The starting design is an 87-residue minibinder whose first strand pairs, backbone to backbone, with a strand of its target, an acyltransferase from Carboxylicivirga. Aromatic side chains from the binder's first strand and helix gather around a phenylalanine in a target loop.

Target sequence: MERRSYAFGELPTASKYKRAIRNLLLVPAWFCPVKKWRAMFHRWRGVKMGKNVEIGYMVILDNRRPELITIGDNAFVTAMSVVLTHDLSQKNMDGTETVGAIEIGEGAFIGMNCTIMPGVKIGKNSIIGSGAVLTRDTEDNSVYAGVPAKRIK

Starting binder: DPPPYKFRYVYNVKYEKGGKDVEGGVAANSEMRRVGNTVTIDSTITIEDDDSKIEFPKTFTYDADKLTYDAFSNSVRAEVAKELAAN

Co-folded model of the target and the binder:
């Protein structure tokens, strides 16, 4: 944990060794051919997951604050999608790190190669079309697509 | 004690405006300071939808061993709810 700053959601109580160990779990979480084990490795990293969650290959579930990601029962995050709880894009301009927890609702389906921005809640049974960049919450039982993603059903 | 930490906490809200549900974004531009066991977070909270922007300051204080993401998140959400009800 950084001595000069508190990671949001956690005061500096985690050792740098704990973080390094959790980051080593990313390799098997990305590449393991057994889908239950991919989800298990992400859960061991600290991602909060319900039952029957499926995580595709090379899914980035934020490497710095996995505990800020919650994925409901039966949700599916498909390959190459990126789920971000933090954003450093403005840090060089104004010194500010953006932080926001992610909730992926029960039964939600995230298409391939999507980006989910900090602070987004995906509603139950929502479908996010492949290639979408989701910057706002979704409604339950809905379909979103595009950059930025908009409701299409 | 660690040095001050600047961060922006973000989330989305739905609220009623003129009888319709509106979706907005919340950003709490914040600075966290710890002195001993006391953590103070000074925030400028912005609530923004397509048509309007509300901005107000708020200071939060916590015991360091009880501060979590959820504790801060709940505090900000409560203040946002109060502000939205007043408008």
């Amino acid at each position: 944990m950084e001595r000069r700053s508190y990671a949001f959601g956690e005061l500096p109580t985690a050792s740098k060794y704990k973080r390094a160990i959790r980051n080593l779990l990313l390799v098997p979480a990305w590449f393991c051919p057994v889908k239950k084990w991919r989800a298990m490795f992400h859960r061991w990293r600290g991602v909060k997951m319900g039952k029957n969650v499926e995580i595709g290959y090379m899914v980035i579930l934020d490497n710095r604050r996995p505990e800020l990601i919650t994925i409901g029962d039966n949700a599916f995050v498909t390959a190459m999608s990126v789920v971000l709880t933090h954003d450093l894009s403005q840090k060089n301009m104004d010194g500010t790190e953006t932080v926001g927890a992610i909730e992926i609702g029960e039964g939600a389906f995230i298409g391939m190669n999507c980006t989910i921005m900090p602070g987004v809640k995906i509603g139950k049974n929502s479908i996010i079309g492949s290639g979408a960049v989701l910057t706002r919450d979704t409604e339950d039982n809905s379909v979103y697509a595009g950059v930025p993603a908009k409701r299409i059903k | 004690d660690p040095p001050p930490y600047k961060f922006r906490y973000v989330y989305n809200v739905k609220y009623e405006k003129g009888g319709k549900d509106v979706e907005g974004g919340v950003a709490a531009n914040s600075e966290m300071r710890r002195v001993g066991n006391t953590v103070t977070i000074d925030s400028t909270i912005t609530i923004e939808d397509d048509d309007s922007k509300i901005e107000f300051p708020k200071t939060f204080t916590y015991d360091a061993d009880k501060l979590t993401y959820d504790a801060f998140s709940n505090s900000v959400r409560a203040e946002v709810a109060k502000e939205l009800a007043a408008n």

Binder R8 and V10 pair with target E97 and V99, while binder F7, Y9, Y69 and F72 surround target F8. All structures and binding effects here are computed predictions, and experiments might show otherwise.

## Mutant 1

What does E23->Q do in the binder's second strand?

Result: The mutant is predicted to bind better, and the change is kept. Glutamate only grazed target R136 and D137. Glutamine rests against both and hydrogen-bonds to the D137 backbone, while its own backbone bonds to R136. Removing a negative charge beside an aspartate probably allows the closer fit.

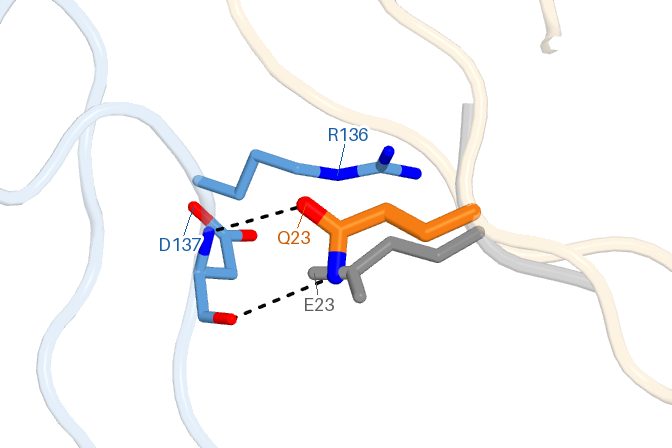
E23->Q, with the old side chain gray, the new one orange, and target R136 and D137 blue. These views use one predicted model apiece and draw its polar contacts as dashes; only those that persist from model to model count as bonds in the text.

## Mutant 2

What comes of Y5->H + F7->M + M32->L, across the first two strands?

Result: Predicted binding is about the same, so none is kept. Position 5 loses its hydrogen bond to target E97, and position 32 leaves target F8. Meanwhile M7 touches target F8 and V99, and binder K6 reaches target T96, perhaps offsetting the losses.

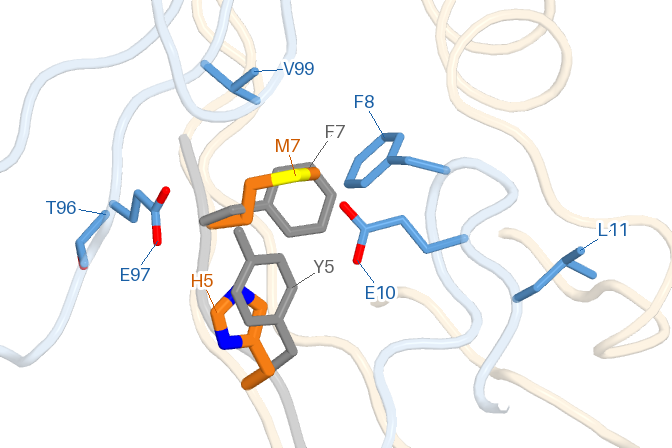
F7->M and Y5->H near target F8, E97 and V99.

## Mutant 3

Does G24->S matter in the second strand?

Result: Modelled binding hardly moves, and glycine stays. It had no lasting target contact, and serine merely brushes target R136.

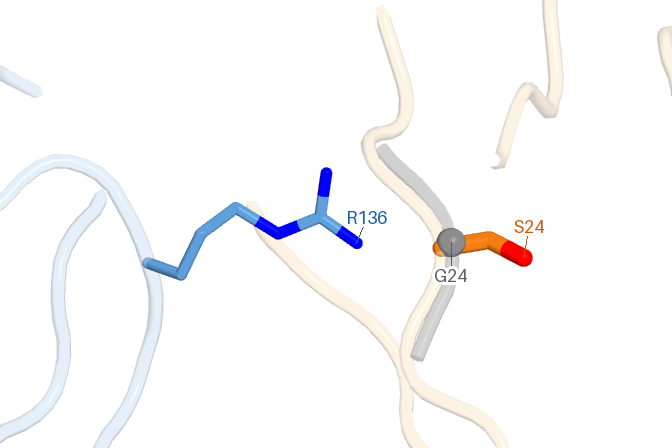
G24->S beside target R136.

## Mutant 4

How does a ring fare in Q23->H?

Result: It is predicted to bind worse than the best design so far. Histidine hydrogen-bonds to target E139 but gives up glutamine's hold on target R136 and D137. A bond gained between binder N12 and the backbone of target G119 apparently cannot compensate.

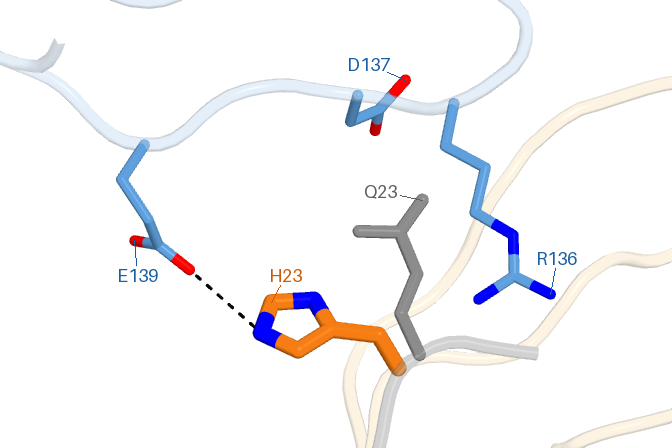
Q23->H with target R136, D137 and E139.

## Mutant 5

What about a nonpolar side chain there, Q23->L?

Result: The prediction is essentially unchanged, and Q23 remains. Leucine keeps the packing against target R136 and D137 and the backbone bond to R136, though its side chain cannot hydrogen-bond. Binder N12 switches its bond to the D137 backbone. Close packing may matter more here than glutamine's amide.

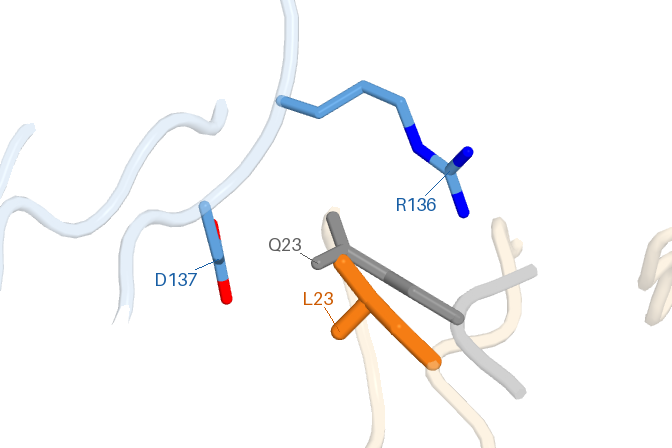
Q23->L with target R136 and D137.

## Mutant 6

What follows from F7->H + V10->T + F72->Y, in the first strand and helix?

Result: This mutant is predicted to bind far worse, with no reliable placement on the target. F7 and F72 lay against target F8, and V10 against target T98 and P118. Each change adds polarity to a packed contact, a plausible cost, but none can be blamed individually.

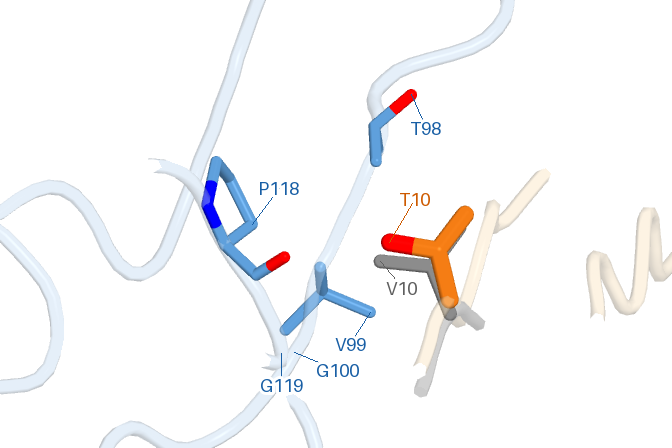
V10->T laid onto the earlier pose, near target T98, V99 and P118.

## Mutant 7

How does Q23->D affect the second strand's contacts?

Result: Binding is expected to be worse. Aspartate retains only a faint touch on target R136. Like the original glutamate, it is probably repelled by target D137.

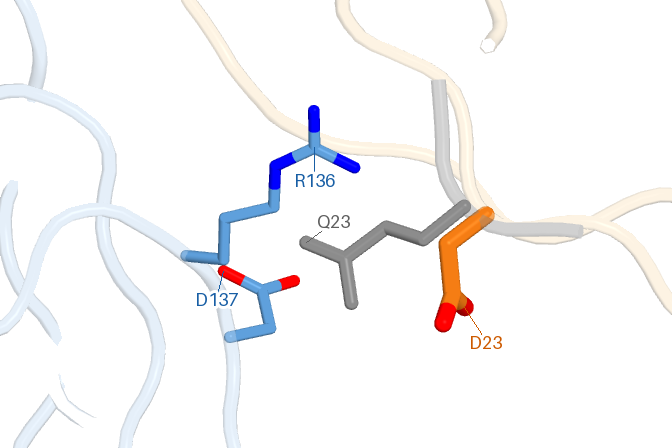
Q23->D beside target R136 and D137.

## Mutant 8

What does a larger ring, F72->W, do in the helix?

Result: The mutant is predicted to bind about as well, and F72 stays. Either ring leans on target F8, and the added bulk finds no new partner.

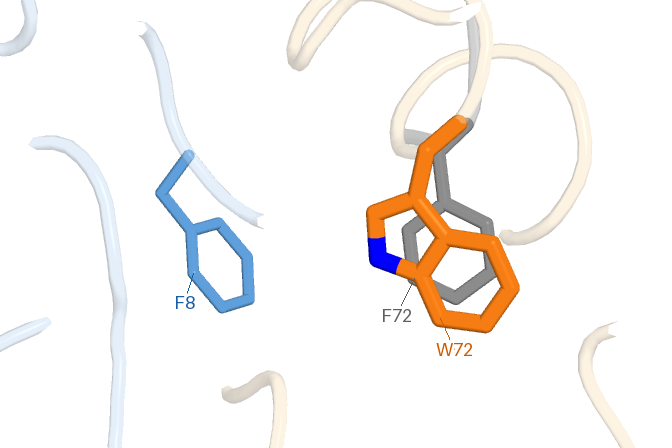
F72->W next to target F8.

## Mutant 9

What happens with L67->K in a binder loop?

Result: Worse binding is predicted. Leucine skimmed target S5, Y6 and A7, whereas lysine makes no lasting contact, although binder Y5 gains a hydrogen bond to target R65. Such faint lost contacts do not fully explain the decline.

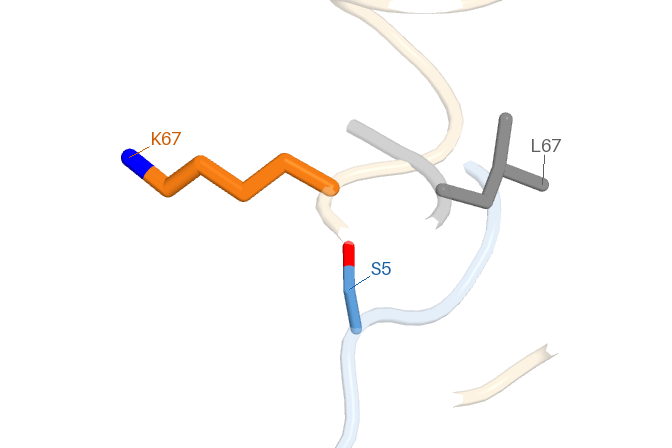
L67->K near target S5, with the old binder laid onto the new pose.

## Mutant 10

How does the first strand respond to Y5->P?

Result: Predicted binding holds level, and tyrosine is retained. Proline loses the hydrogen bond to target E97, suggesting that this bond contributes little in this design.

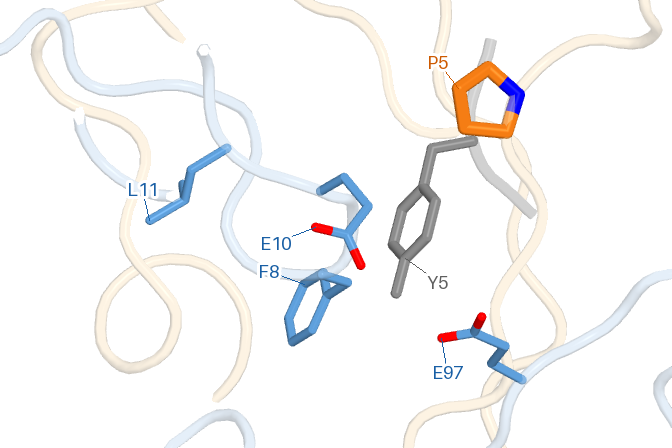
Y5->P near target F8, E10 and E97.

## Mutant 11

What is the effect of K6->E + F7->R + R34->Y, in the first two strands?

Result: The combination is predicted to bind far worse, and its position becomes uncertain. K6 lay near target D94 and E97, which may repel glutamate, and arginine puts a charge where F7 met target F8. R34 only grazed target R4 and Y6. The separate effects are unknown.

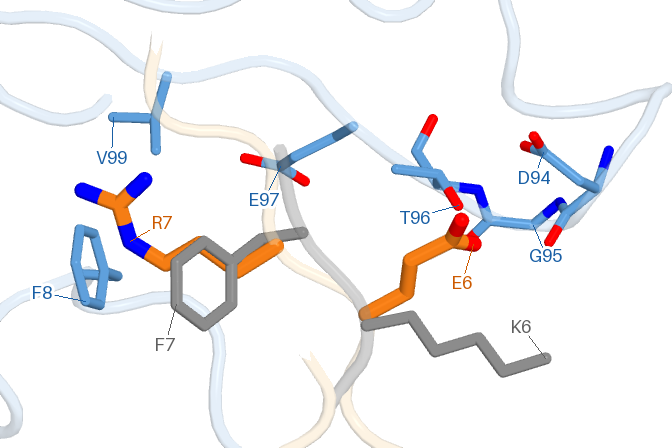
F7->R and K6->E laid onto the earlier pose, near target F8, D94 and E97.

## Mutant 12

What does Y69->W do in the helix?

Result: Tryptophan is predicted to bind better and joins Q23 in the best design so far. Tyrosine touched target F8, L68 and A101, hydrogen-bonding to the A101 backbone. Tryptophan trades A101 for target R65 and V99, and its broader ring seems to outweigh the lost bond. Elsewhere, binder Y5 bonds to target R65, binder K6 bonds to the backbone of target D94, and binder L67 settles against target F8.

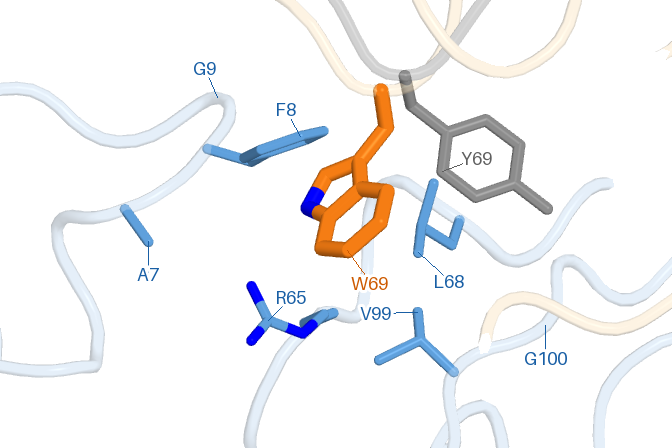
Y69->W among target F8, R65, L68 and V99.

## Mutant 13

Does removing a hydroxyl, Y11->F, matter in the first strand?

Result: Computed binding is much the same, so Y11 stays. Both rings just reach target G119, and binder K6 loses its bond to target D94 without evident cost.

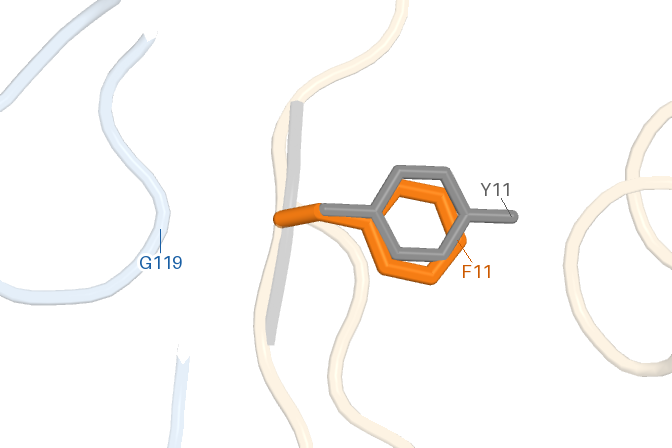
Y11->F beside target G119.

## Mutant 14

How does a branched side chain fare in W69->I?

Result: It is predicted to bind far worse. Isoleucine still meets target F8 and L68 but loses R65 and V99, probably because it is too small to span the patch.

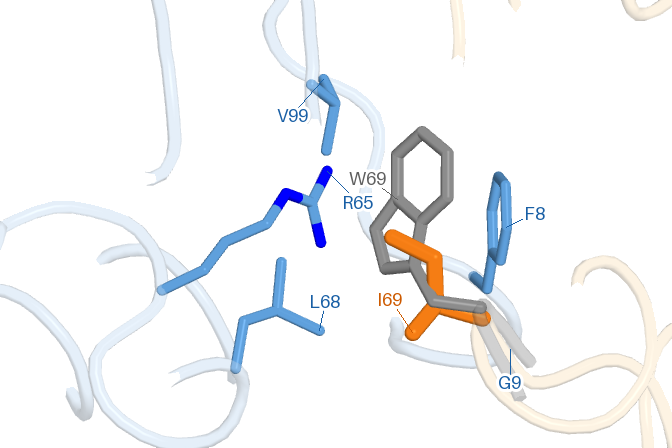
W69->I among target F8, R65, L68 and V99.

## Mutant 15

What comes of R8->H + T38->L + W69->K?

Result: Far worse binding is predicted, with no dependable bound arrangement. R8 paired with the target strand and hydrogen-bonded to target T98, while T38, in the third strand, had no regular contact. Losing the tryptophan is a likely contributor, though this mutant does not isolate it.

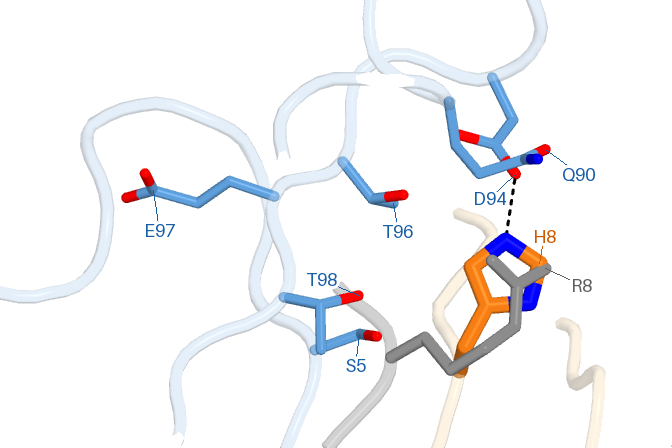
R8->H near target D94, E97 and T98.

## Mutant 16

What follows from D1->G + Y11->F + M32->K?

Result: The mutant is predicted to bind better, and all three changes carry forward. Position 1 still has no lasting contact, and position 11 still grazes target G119. In the second strand, K32 keeps methionine's contact with target F8 but loses A7. Binder Y5 gains packing against target G9 and E10, which may explain the gain. Y11->F alone was neutral, and no single change can be credited.

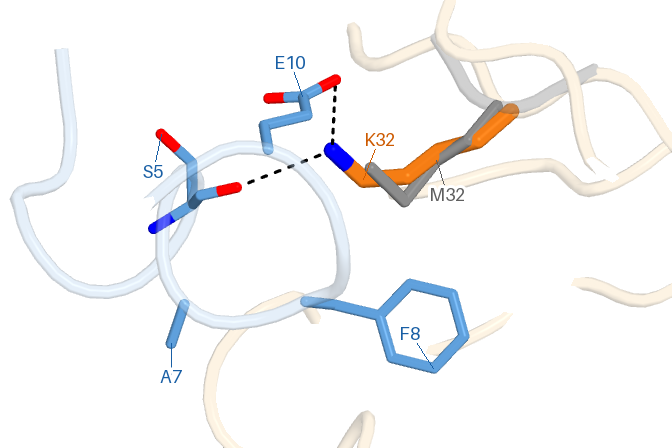
M32->K near target A7, F8 and E10.

## Mutant 17

What does a single ring, W69->F, do in the helix?

Result: Phenylalanine is predicted to bind worse. It touches target F8, L68 and A101 but misses R65 and V99. The binder shifts, its Y9 leaving target V99 as its R8 settles against target T98. Aromatic character alone seems unable to replace tryptophan's reach.

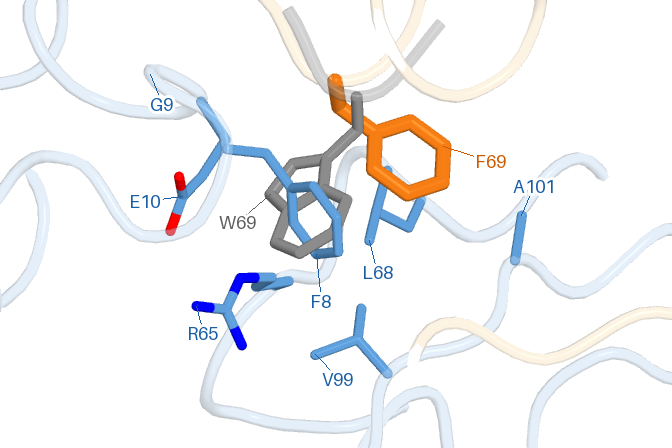
W69->F among target F8, R65, L68, V99 and A101.

## Mutant 18

How does F11->Q play out in the first strand?

Result: Modelled binding is worse. Either residue only brushes target G119, but binder Y5 loses its packing against target G9 and E10, and binder K6 loses a backbone bond to target E97. The ring may help indirectly by holding the strand in shape.

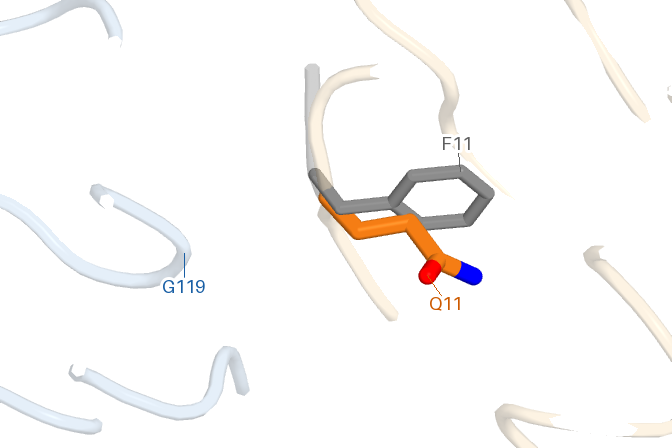
F11->Q beside target G119.

## Mutant 19

What does Y5->K do earlier in that strand?

Result: The mutant is predicted to bind far worse and cannot be placed with confidence. Tyrosine lay against target G9 and E10 and hydrogen-bonded to target R65 and E97. Histidine and proline were tolerated when Y5 did less, so either its role has grown or lysine is especially unsuitable, perhaps because of R65's positive charge.

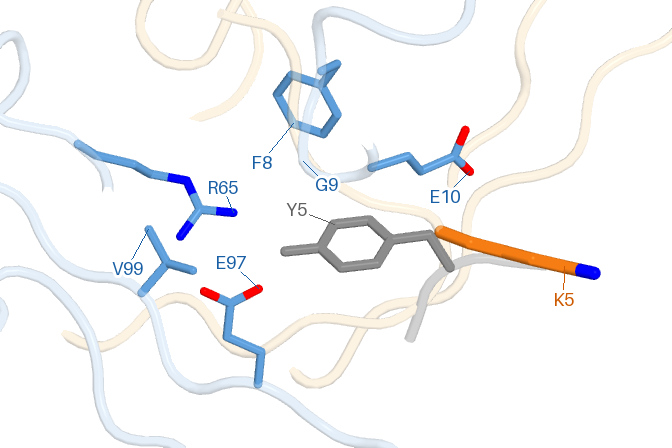
Y5->K laid onto the earlier pose, near target G9, E10, R65 and E97.

## What does this target want from a binder?

The best design overall is mutant 16, carrying D1->G + Y11->F + E23->Q + M32->K + Y69->W. It is predicted to bind far better than the start, with a confidently modelled interface.

Final binder: GPPPYKFRYVFNVKYEKGGKDVQGGVAANSEKRRVGNTVTIDSTITIEDDDSKIEFPKTFTYDADKLTWDAFSNSVRAEVAKELAAN

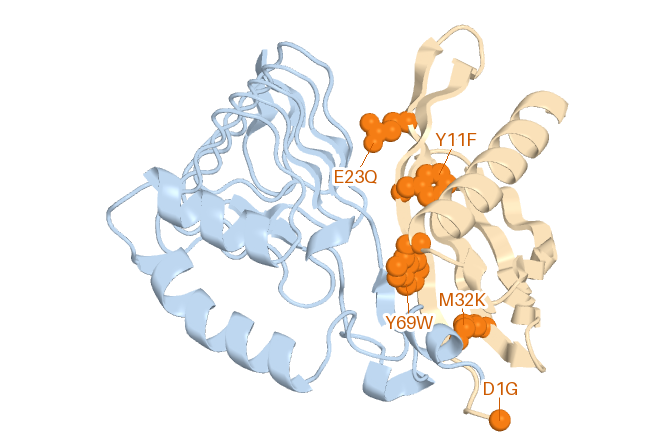
The final complex, with the target pale blue, the binder pale orange and side chains that differ from the start as orange spheres.

The predictions favor a strand that pairs with target E97 and V99 through binder positions 6, 8 and 10, beside a largely nonpolar pocket for target F8, lined by binder F7, K32, I41, L67, W69 and F72. Tryptophan does best of the residues tried at 69, reaching target R65 and V99. Position 23 suits a neutral side chain that packs against target R136 and D137, either glutamine or leucine. In the final design, tyrosine is favored at 5 and an aromatic ring at 11.

The predictions disfavor smaller residues at 69, acids or histidine at 23, lysine at 5 or 67, and glutamine at 11. Adding polarity at 7 and 10 also looks risky, though that evidence comes only from combined changes.